Fitting a minibinder to a strand edge on UspA

An exposed β-strand poses a double problem for a binder. Its backbone offers hydrogen bonds only to a partner lying in the proper register, while the side chains around it each have their own chemical demands. On the universal stress protein UspA from Thermoplasmata, that neighborhood mixes aromatic rings, aliphatic patches and charges of both signs.

The target sequence: MIQNIMVAVDGSDNNKVAVDYAIDLAKRYGAKLTAVTVFDAAKNEGMNYQKELVQETNDKNLAYAVAKASEMGYPLSTVQSFGNPAHCLLEISKDYDLIVCGNLGRSGFARLMLGSVSEKLVRFAHCPVYVARVKTD

The starting binder, 71 residues long: RRRRARYSFIQENDEYGGDDDGLGRPVRVQVVLTFTDDDDNSEFITIELEITEADFLDLLEVFAERFRALQ

In silico complex, binder last:
């Protein structure tokens, strides 16, 4: 029974497709939906956490999901985490029934052609991972 | 040495802009079975399905339930 869905967001155009589909899935299951973003600590190595930069980045990454959920009238929770994106998402995956994430495919099915974070989720997450991507005509 | 099985789904979605509103529309989805060992070596078996949206939603729920049973 799918009752708790995470959508991983990083502010990219790939995330918009994933967010749209995650909201549709949540509506169909009547599931709780949570948008999760991870501030990449490696980009700030040696800094003592400029809290304003972290918050601004997280707000930016979450903006589409918050706006789209509000537009569609669907409740959305948000989670902000700090550290290695793949590691954080893998730990968080223990609390969810499904992860939705975005990706752009460039090659055949056998290779999957996933981004580094999505690939680790597919390989190591503690719940099923659903990769939503835009089909080209 | 342990191998852990995971289930993943990759769906190609058409762009929005039409009057798509039925659960009976065909969906093309790849079901990816992932087997990963302790050395982080992964093997993938990919099954391509063309099924209705309603059947896909049922399938997704079945796999989520089996995933929990395998943990």
């Amino acid at each position: 029974m799918i009752q708790n869905i995470m959508v991983a967001v990083d502010g990219s155009d790939n995330n918009k497709v994933a967010v749209d589909y995650a909201i549709d899935l949540a509506k169909r299951y009547g599931a709780k939906l949570t948008a999760v973003t991870v501030f990449d600590a490696a980009k700030n190595e040696g800094m003592n956490y400029q809290k304003e930069l972290v918050q601004e980045t997280n707000d930016k990454n979450l903006a589409y999901a918050v706006a789209k959920a509000s537009e569609m009238g669907y409740p959305l929770s948000t989670v902000q985490s700090f550290g290695n994106p793949a590691h954080c998402l893998l730990e968080i995956s223990k609390d969810y029934d499904l992860i939705v994430c975005g990706n752009l495919g460039r090659s055949g099915f056998a290779r999957l052609m996933l981004g580094s974070v999505s690939e680790k989720l597919v390989r190591f997450a503690h719940c099923p991972v659903y990769v939503a991507r835009v089909k080209t005509d | 040495r342990r191998r852990r099985a995971r289930y993943s789904f990759i769906q190609e979605n058409d762009e929005y802009g039409g009057d798509d509103d039925g659960l009976g529309r065909p969906v093309r989805v790849q079901v990816v079975l992932t087997f990963t060992d302790d050395d982080d070596n992964s093997e993938f078996i990919t099954i391509e399905l063309e099924i209705t949206e309603a059947d896909f939603l049922d399938l997704l729920e079945v796999f989520a339930e089996r995933f929990r049973a395998l943990q």

The binder lays its first strand alongside target V129 and V131. Its second and third strands meet target R123 and F124, and its helix reaches across target R28, Y29 and the N-terminus. Every verdict on binding here comes from a computed assessment of a predicted structure, and nothing has been measured.

Each candidate is built on the best design so far, the incumbent. Changes always refer to binder residues.

1. E15M, E53D and E61A alter three glutamates. Loop residue E15 has no stable partner, while in the helix E53 forms a salt bridge with target R28 and E61 touches target M1, I2 and Y29. The set is predicted to be neutral, so the starting design stays. D53 keeps the bridge, M15 remains free and A61 only grazes its neighbors, suggesting that the E61 contacts are dispensable.

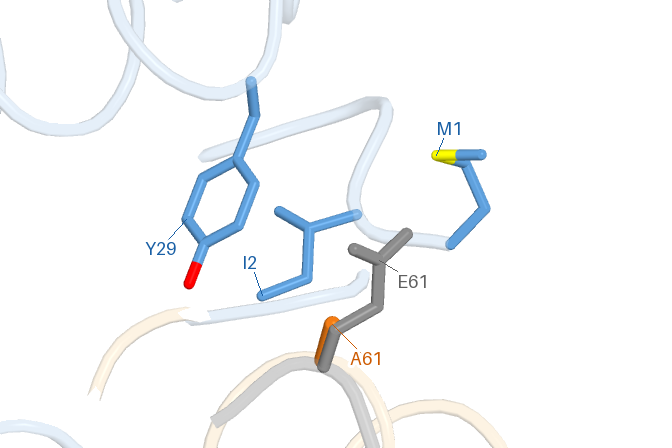
E61A beside target M1, I2 and Y29, with the old side chain gray, the new one orange and target residues blue. Throughout, dashed lines are the polar contacts of just the one model drawn; the text counts only contacts that most of the models share.

2. R6M, F44M and F67R come next. R6 hydrogen-bonds to the target backbone from R123 to A125, F44 rests on target R123, and F67 covers target H126 to P128. The prediction is essentially unchanged, and nothing is kept. Both methionines make packing contacts and R67 bonds to the target H126 backbone, so gains may offset losses.

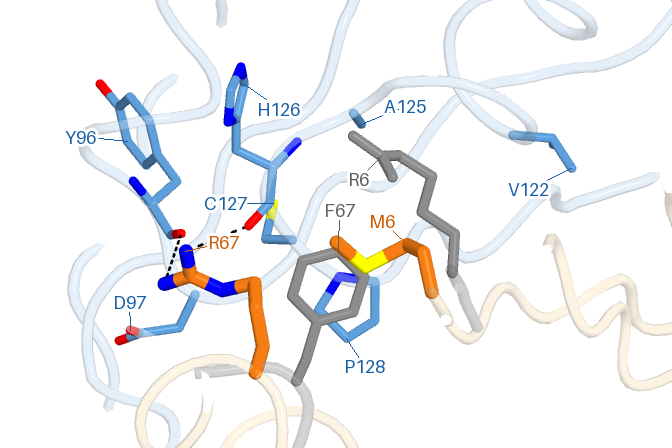
F67R and R6M around target A125, H126, C127 and P128.

3. G18P puts a proline in a loop, replacing a glycine with no lasting target contact. It comes out level in the prediction and is set aside. The proline finds no partner either, and the loop apparently tolerates the stiffening.

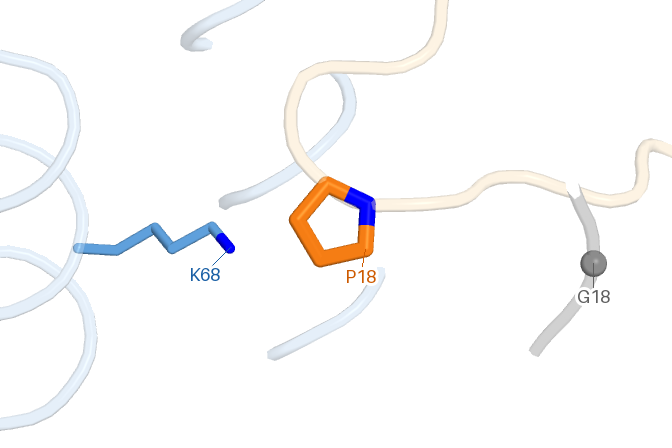
G18P and target K68, with the old binder laid onto the new pose.

4. This candidate combines E12D, T46V and L60I. On the first strand E12 pairs with target R133, on the third T46 has no steady contact, and helix residue L60 sits against target L98. The predicted effect is positive, making this the incumbent. D12 keeps its salt bridge and adds contact with target K135, V46 brushes target L112, and I60 stays on L98. A closer fit around K135 may help, but no change is isolated.

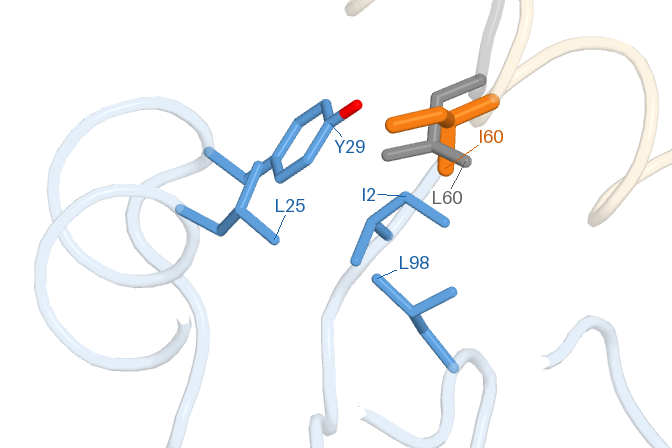
L60I among target I2, L25, Y29 and L98.

5. F9V, Y16F and E65P span strand, loop and helix. F9 pairs with the target strand and leans on target Y130, Y16 contacts target Y21 and D24, and E65 bonds to the target M1 backbone. The candidate is predicted to bind far worse and is dropped. No reliable pose emerges. Losing the F9 ring or putting proline in a helix could each be responsible.

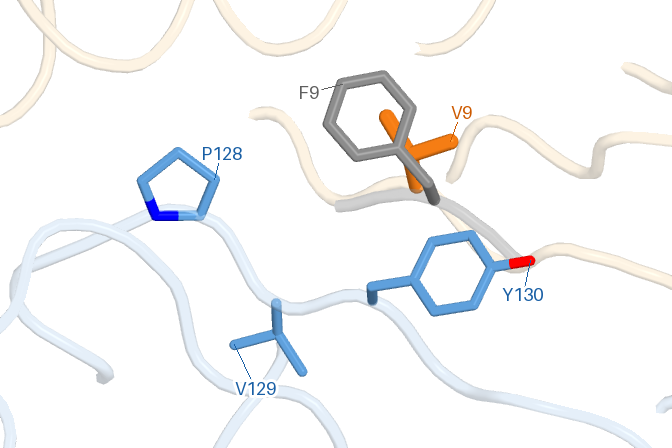
F9V next to target P128, V129 and Y130.

6. I10D and E65V replace a first-strand isoleucine lying against target L114 and R133, and the glutamate bonded to target M1. The pair falls far behind in the prediction. The binder cannot be placed with confidence, plausibly because a carboxylate suits the greasy surroundings of I10 poorly, although losing the E65 hydrogen bond may also matter.

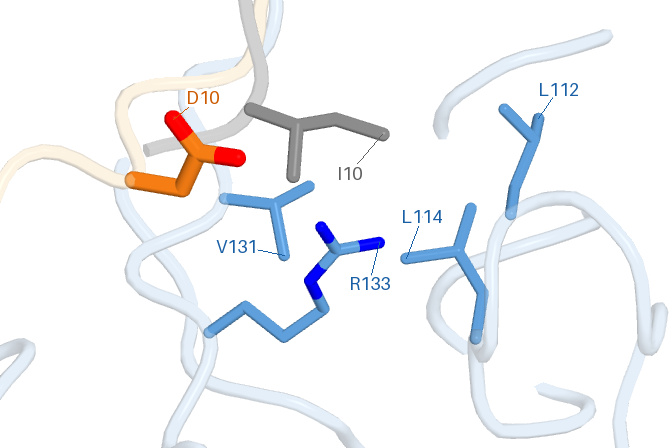
I10D laid onto the earlier pose, near target L112, L114, V131 and R133.

7. Q11R, E61D and F67W change a glutamine that hydrogen-bonds to target Y130, a glutamate against target M1 and I2, and the ring over target H126 to P128. The predicted effect is neutral, and the incumbent holds. R11 preserves the strand pairing and lies against target Y21 and Y130, while D61 and W67 bond to the target backbone. These positions seem to allow some variety.

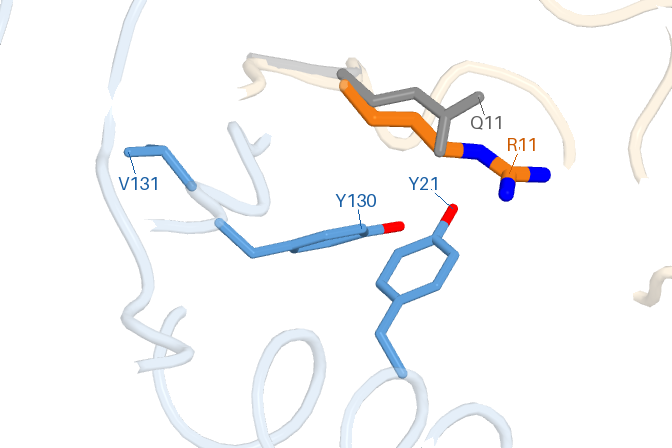
Q11R with target Y21, Y130 and V131.

8. Y7G, F9S and E53F alter two residues paired with the target strand, plus the glutamate near target D24 and R28. Together they are predicted to be strongly deleterious. There is no trustworthy pose to inspect, but trading two strand-favoring aromatics for glycine and serine probably loosens the binder's pairing edge. The role of F53 cannot be separated out.

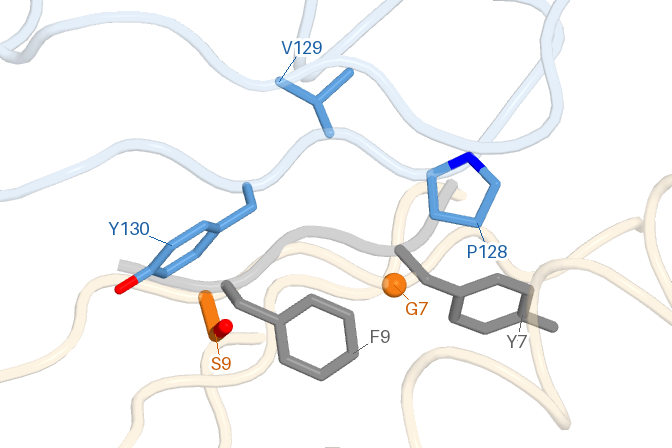
F9S and Y7G opposite target P128, V129 and Y130.

9. F44L alone changes the third-strand ring that contacts target F109, L112 and R123 in the incumbent. It is predicted to bind worse. Leucine merely skims R123, which suggests that this position needs reach as well as hydrophobicity. The longer methionine of candidate 2 may have supplied that.

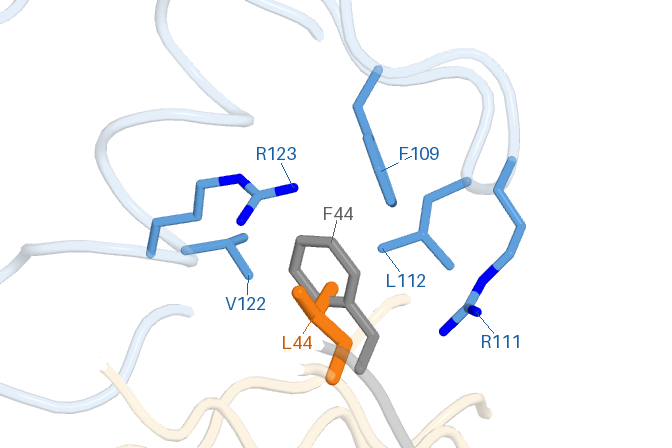
F44L facing target F109, L112 and R123.

10. V46E and L57I replace a valine lightly touching target L112 and a helix leucine resting on target R28 and Y29. The predicted effect is negative. I57 keeps the same partners and E46 now presses on L112, so the contacts offer no clear explanation. A charge beside leucine and a β-branched residue in the helix are both possible costs.

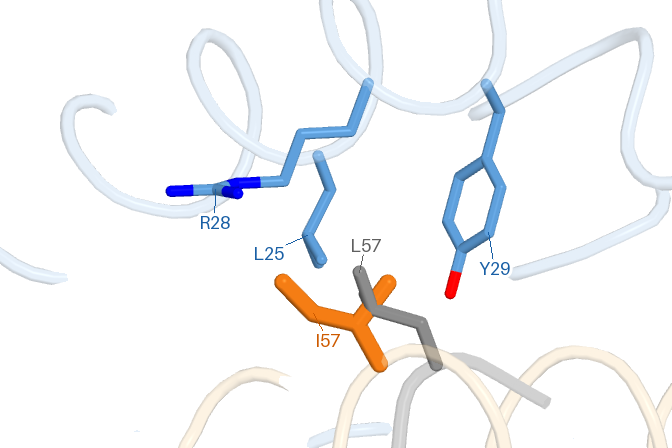
L57I near target L25, R28 and Y29.

11. D40E, N41D and F44I all fall on the third strand. D40 contacts target R123 and F124, N41 grazes R123, and F44 spans target F109, L112 and R123. This candidate comes out behind in the prediction. None of the new residues holds a steady contact, and binder Y7 loses its pairing with target V129, as though this end of the sheet has loosened.

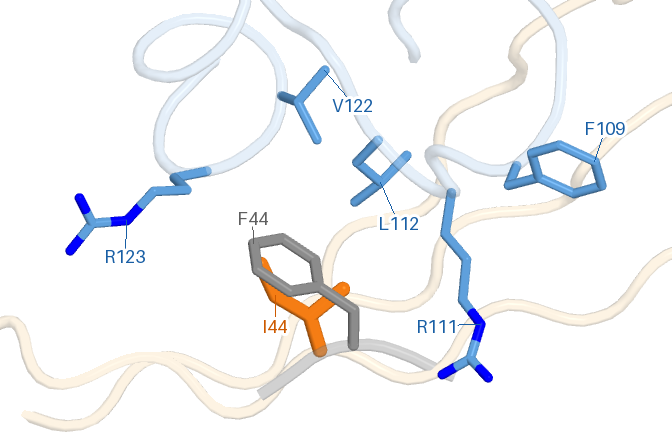
F44I with target F109, L112, V122 and R123.

12. S42Q, F44L and E61N change a serine hydrogen-bonded to target R123, the neighboring ring, and the glutamate on target M1 and I2. The combination is predicted to be deleterious. Q42 and N61 both bond to the target backbone, but L44 retains only R123, and binder D40 loses its contacts. Given candidate 9, F44L may be explanation enough.

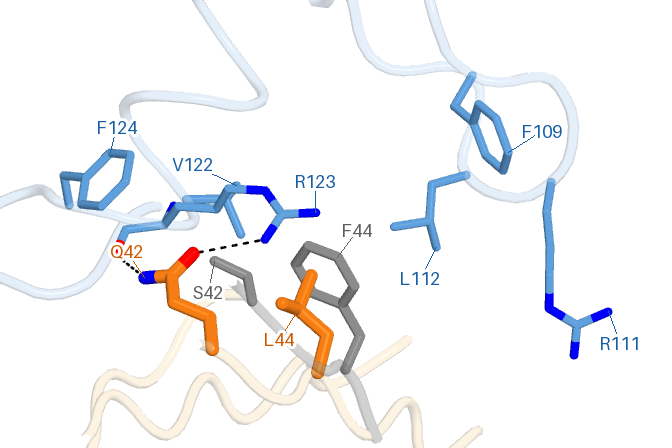
F44L and S42Q around target L112, R123 and F124.

13. F9A, I60L and F63I remove the ring beside target Y130, restore the original leucine against target L98, and replace a helix residue that just reaches target P128. Predicted binding is far worse, with no dependable pose. Every candidate that replaces F9 has fared this way, which points to its ring, although each carries other changes too.

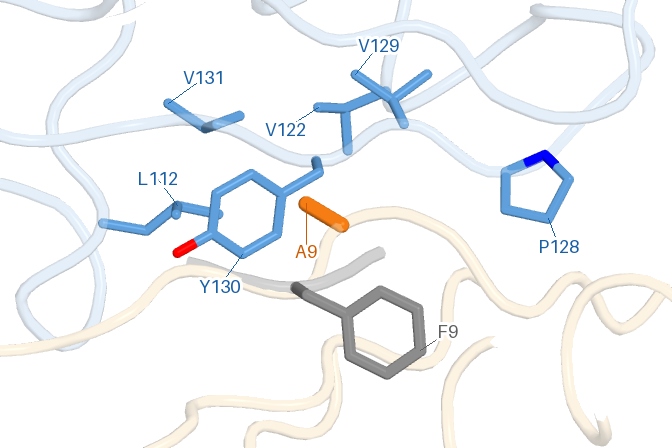
F9A among target V122, P128, V129, Y130 and V131.

14. R68Y swaps a helix arginine that makes only glancing contact with target D97 in the incumbent. The predicted effect is strongly negative, and the binder's placement becomes uncertain. So faint a contact does not explain this. R68 does form a salt bridge with D97 in the starting design, so its charge may matter more than one pose shows.

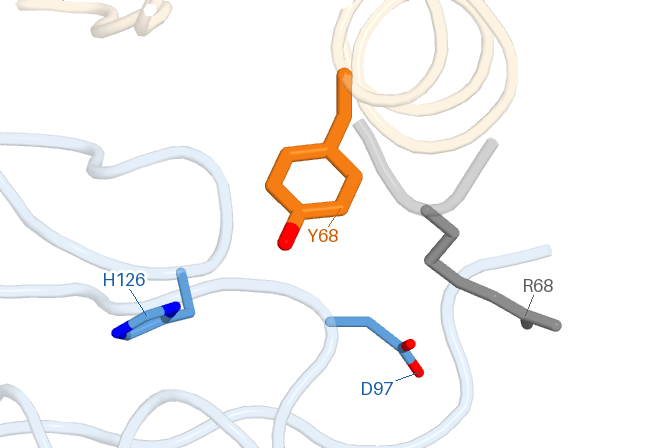
R68Y laid onto the earlier pose, beside target D97 and H126.

15. E53L removes a helix carboxylate that pairs with target R28 but also sits close to the negative target D24. It comes out ahead in the prediction and becomes the incumbent. L53 hardly contacts R28, and elsewhere binder Q30 gains a hydrogen bond to target R133. Relief from repulsion probably outweighs the lost salt bridge, a relief that the aspartate in candidate 1 would not offer.

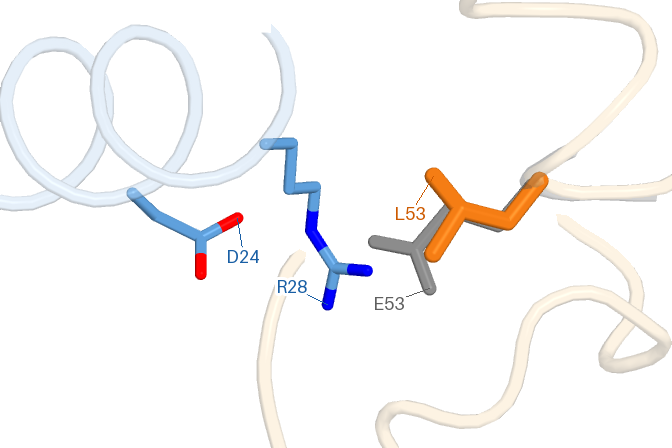
E53L with target D24 and R28.

16. Y16D and E61R replace the loop tyrosine lying on target Y21 and D24, and the glutamate against target M1 and I2. The pair is predicted to bind worse than the new incumbent. D16 loses the tyrosine's contacts, while R61 keeps the same neighbors. The missing ring may be the cost, or perhaps a positive charge near the target's N-terminus.

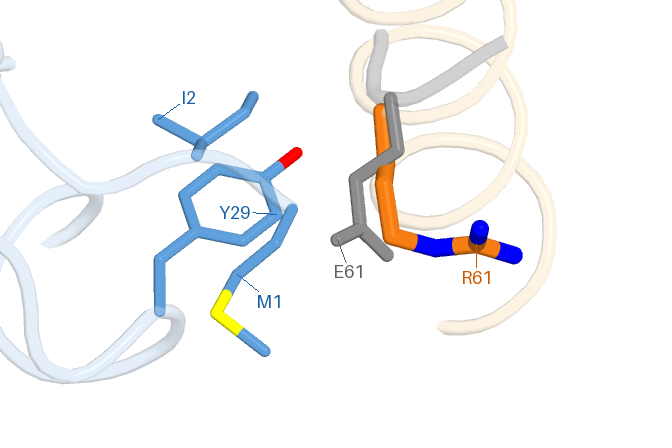
E61R next to target M1, I2 and Y29.

17. F44W enlarges the ring that now rests on target L112 and R123. The change is predicted to be deleterious. Tryptophan holds L112 but gives up R123. Taken with the leucine and isoleucine variants, this suggests that lying along the arginine matters, something both phenylalanine and methionine manage.

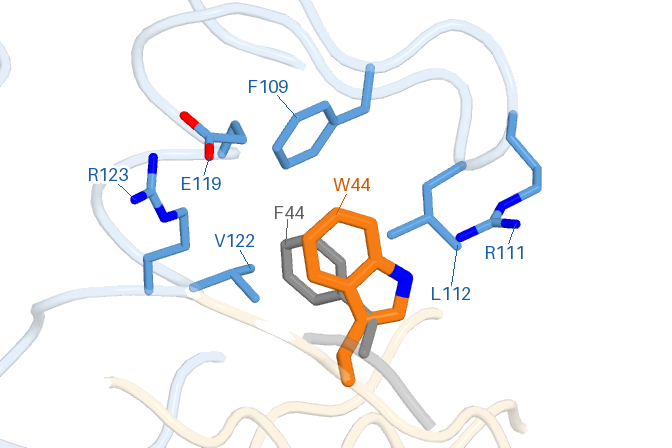
F44W near target F109, L112, E119 and R123.

18. Q11V and E65D shorten the first-strand glutamine that hydrogen-bonds to target Y130 and the helix glutamate bonded to target M1. They are predicted to be beneficial, and both are carried forward. V11 lacks the side-chain hydrogen bond but keeps the Y130 packing and strand pairing, D65 still bonds to M1, and binder I60 now reaches Y130. Valine's preference for strands may help, though the credit could belong to either change.

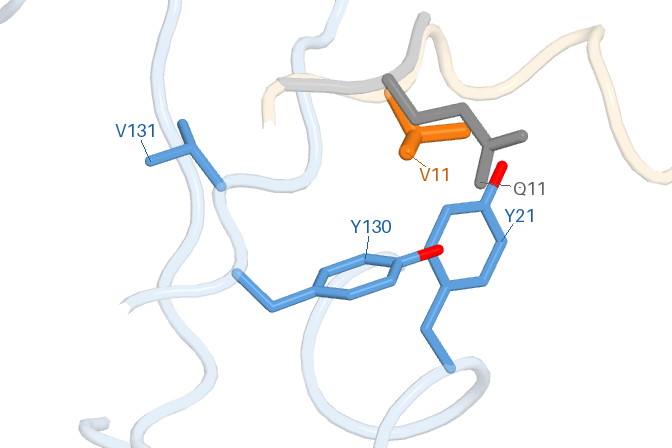
Q11V beside target Y21, Y130 and V131.

19. S8N, D19G and D20E change a first-strand serine tucked against target V122 and V129, and two loop aspartates without steady partners. The candidate comes out behind in the prediction and is not kept. N8 adds hydrogen bonds to the backbone of both valines, while binder D21 loses its bond to target R28. Crowding at position 8 or a more flexible loop could outweigh the additions.

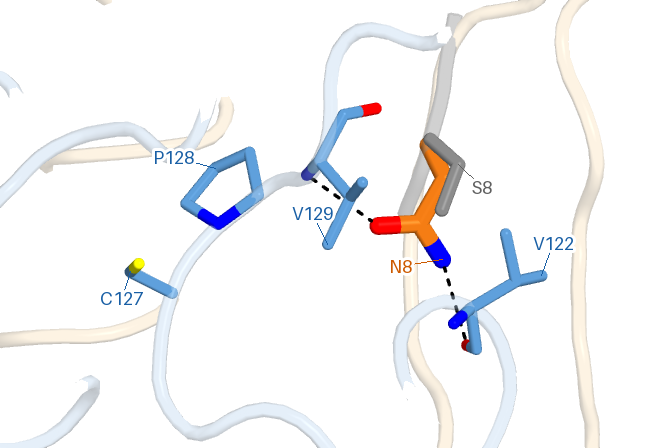
S8N among target V122, C127, P128 and V129.

The best design overall is candidate 18, which carries E12D, T46V, L60I, E53L, Q11V and E65D. It is predicted to bind far better than the starting design, and its modelled interface is a confident one.

Its sequence: RRRRARYSFIVDNDEYGGDDDGLGRPVRVQVVLTFTDDDDNSEFIVIELEITLADFLDLIEVFADRFRALQ

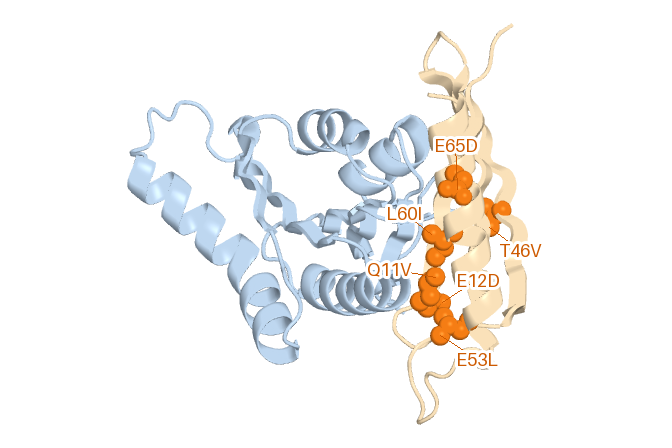
The whole final complex, with the target pale blue, the binder pale orange and side chains that differ from the start as orange spheres.

The predictions favor a binder whose first strand pairs with target V129, V131 and R133 through the backbone of positions 7, 9, 11 and 13. They favor strand-forming side chains along it: an aromatic at 9, a hydrophobic residue at 10 and valine at 11, with a small serine at 8. Most of these preferences are inferred from combined changes. Just beyond, binder aspartates 12 and 14 meet target R133 and K135, and binder Y16 covers target Y21.

On one flank, the predictions favor phenylalanine at binder position 44, bridging target L112 and R123 with support from binder D40 and S42. On the other, they favor a helix with aliphatic residues at 57 and 60, an uncharged leucine at 53, an acid at 65 for the target's N-terminal backbone, and arginine at 68 beside target D97. Binder positions 61 and 67 look more forgiving.

The predictions argue against stripping the first strand of its large hydrophobic side chains, placing an acid near target D24, exchanging binder R68 for tyrosine, or using leucine or tryptophan at 44. Extra hydrogen bonds alone are a poor guide here, since several candidates gain them without any gain in predicted binding.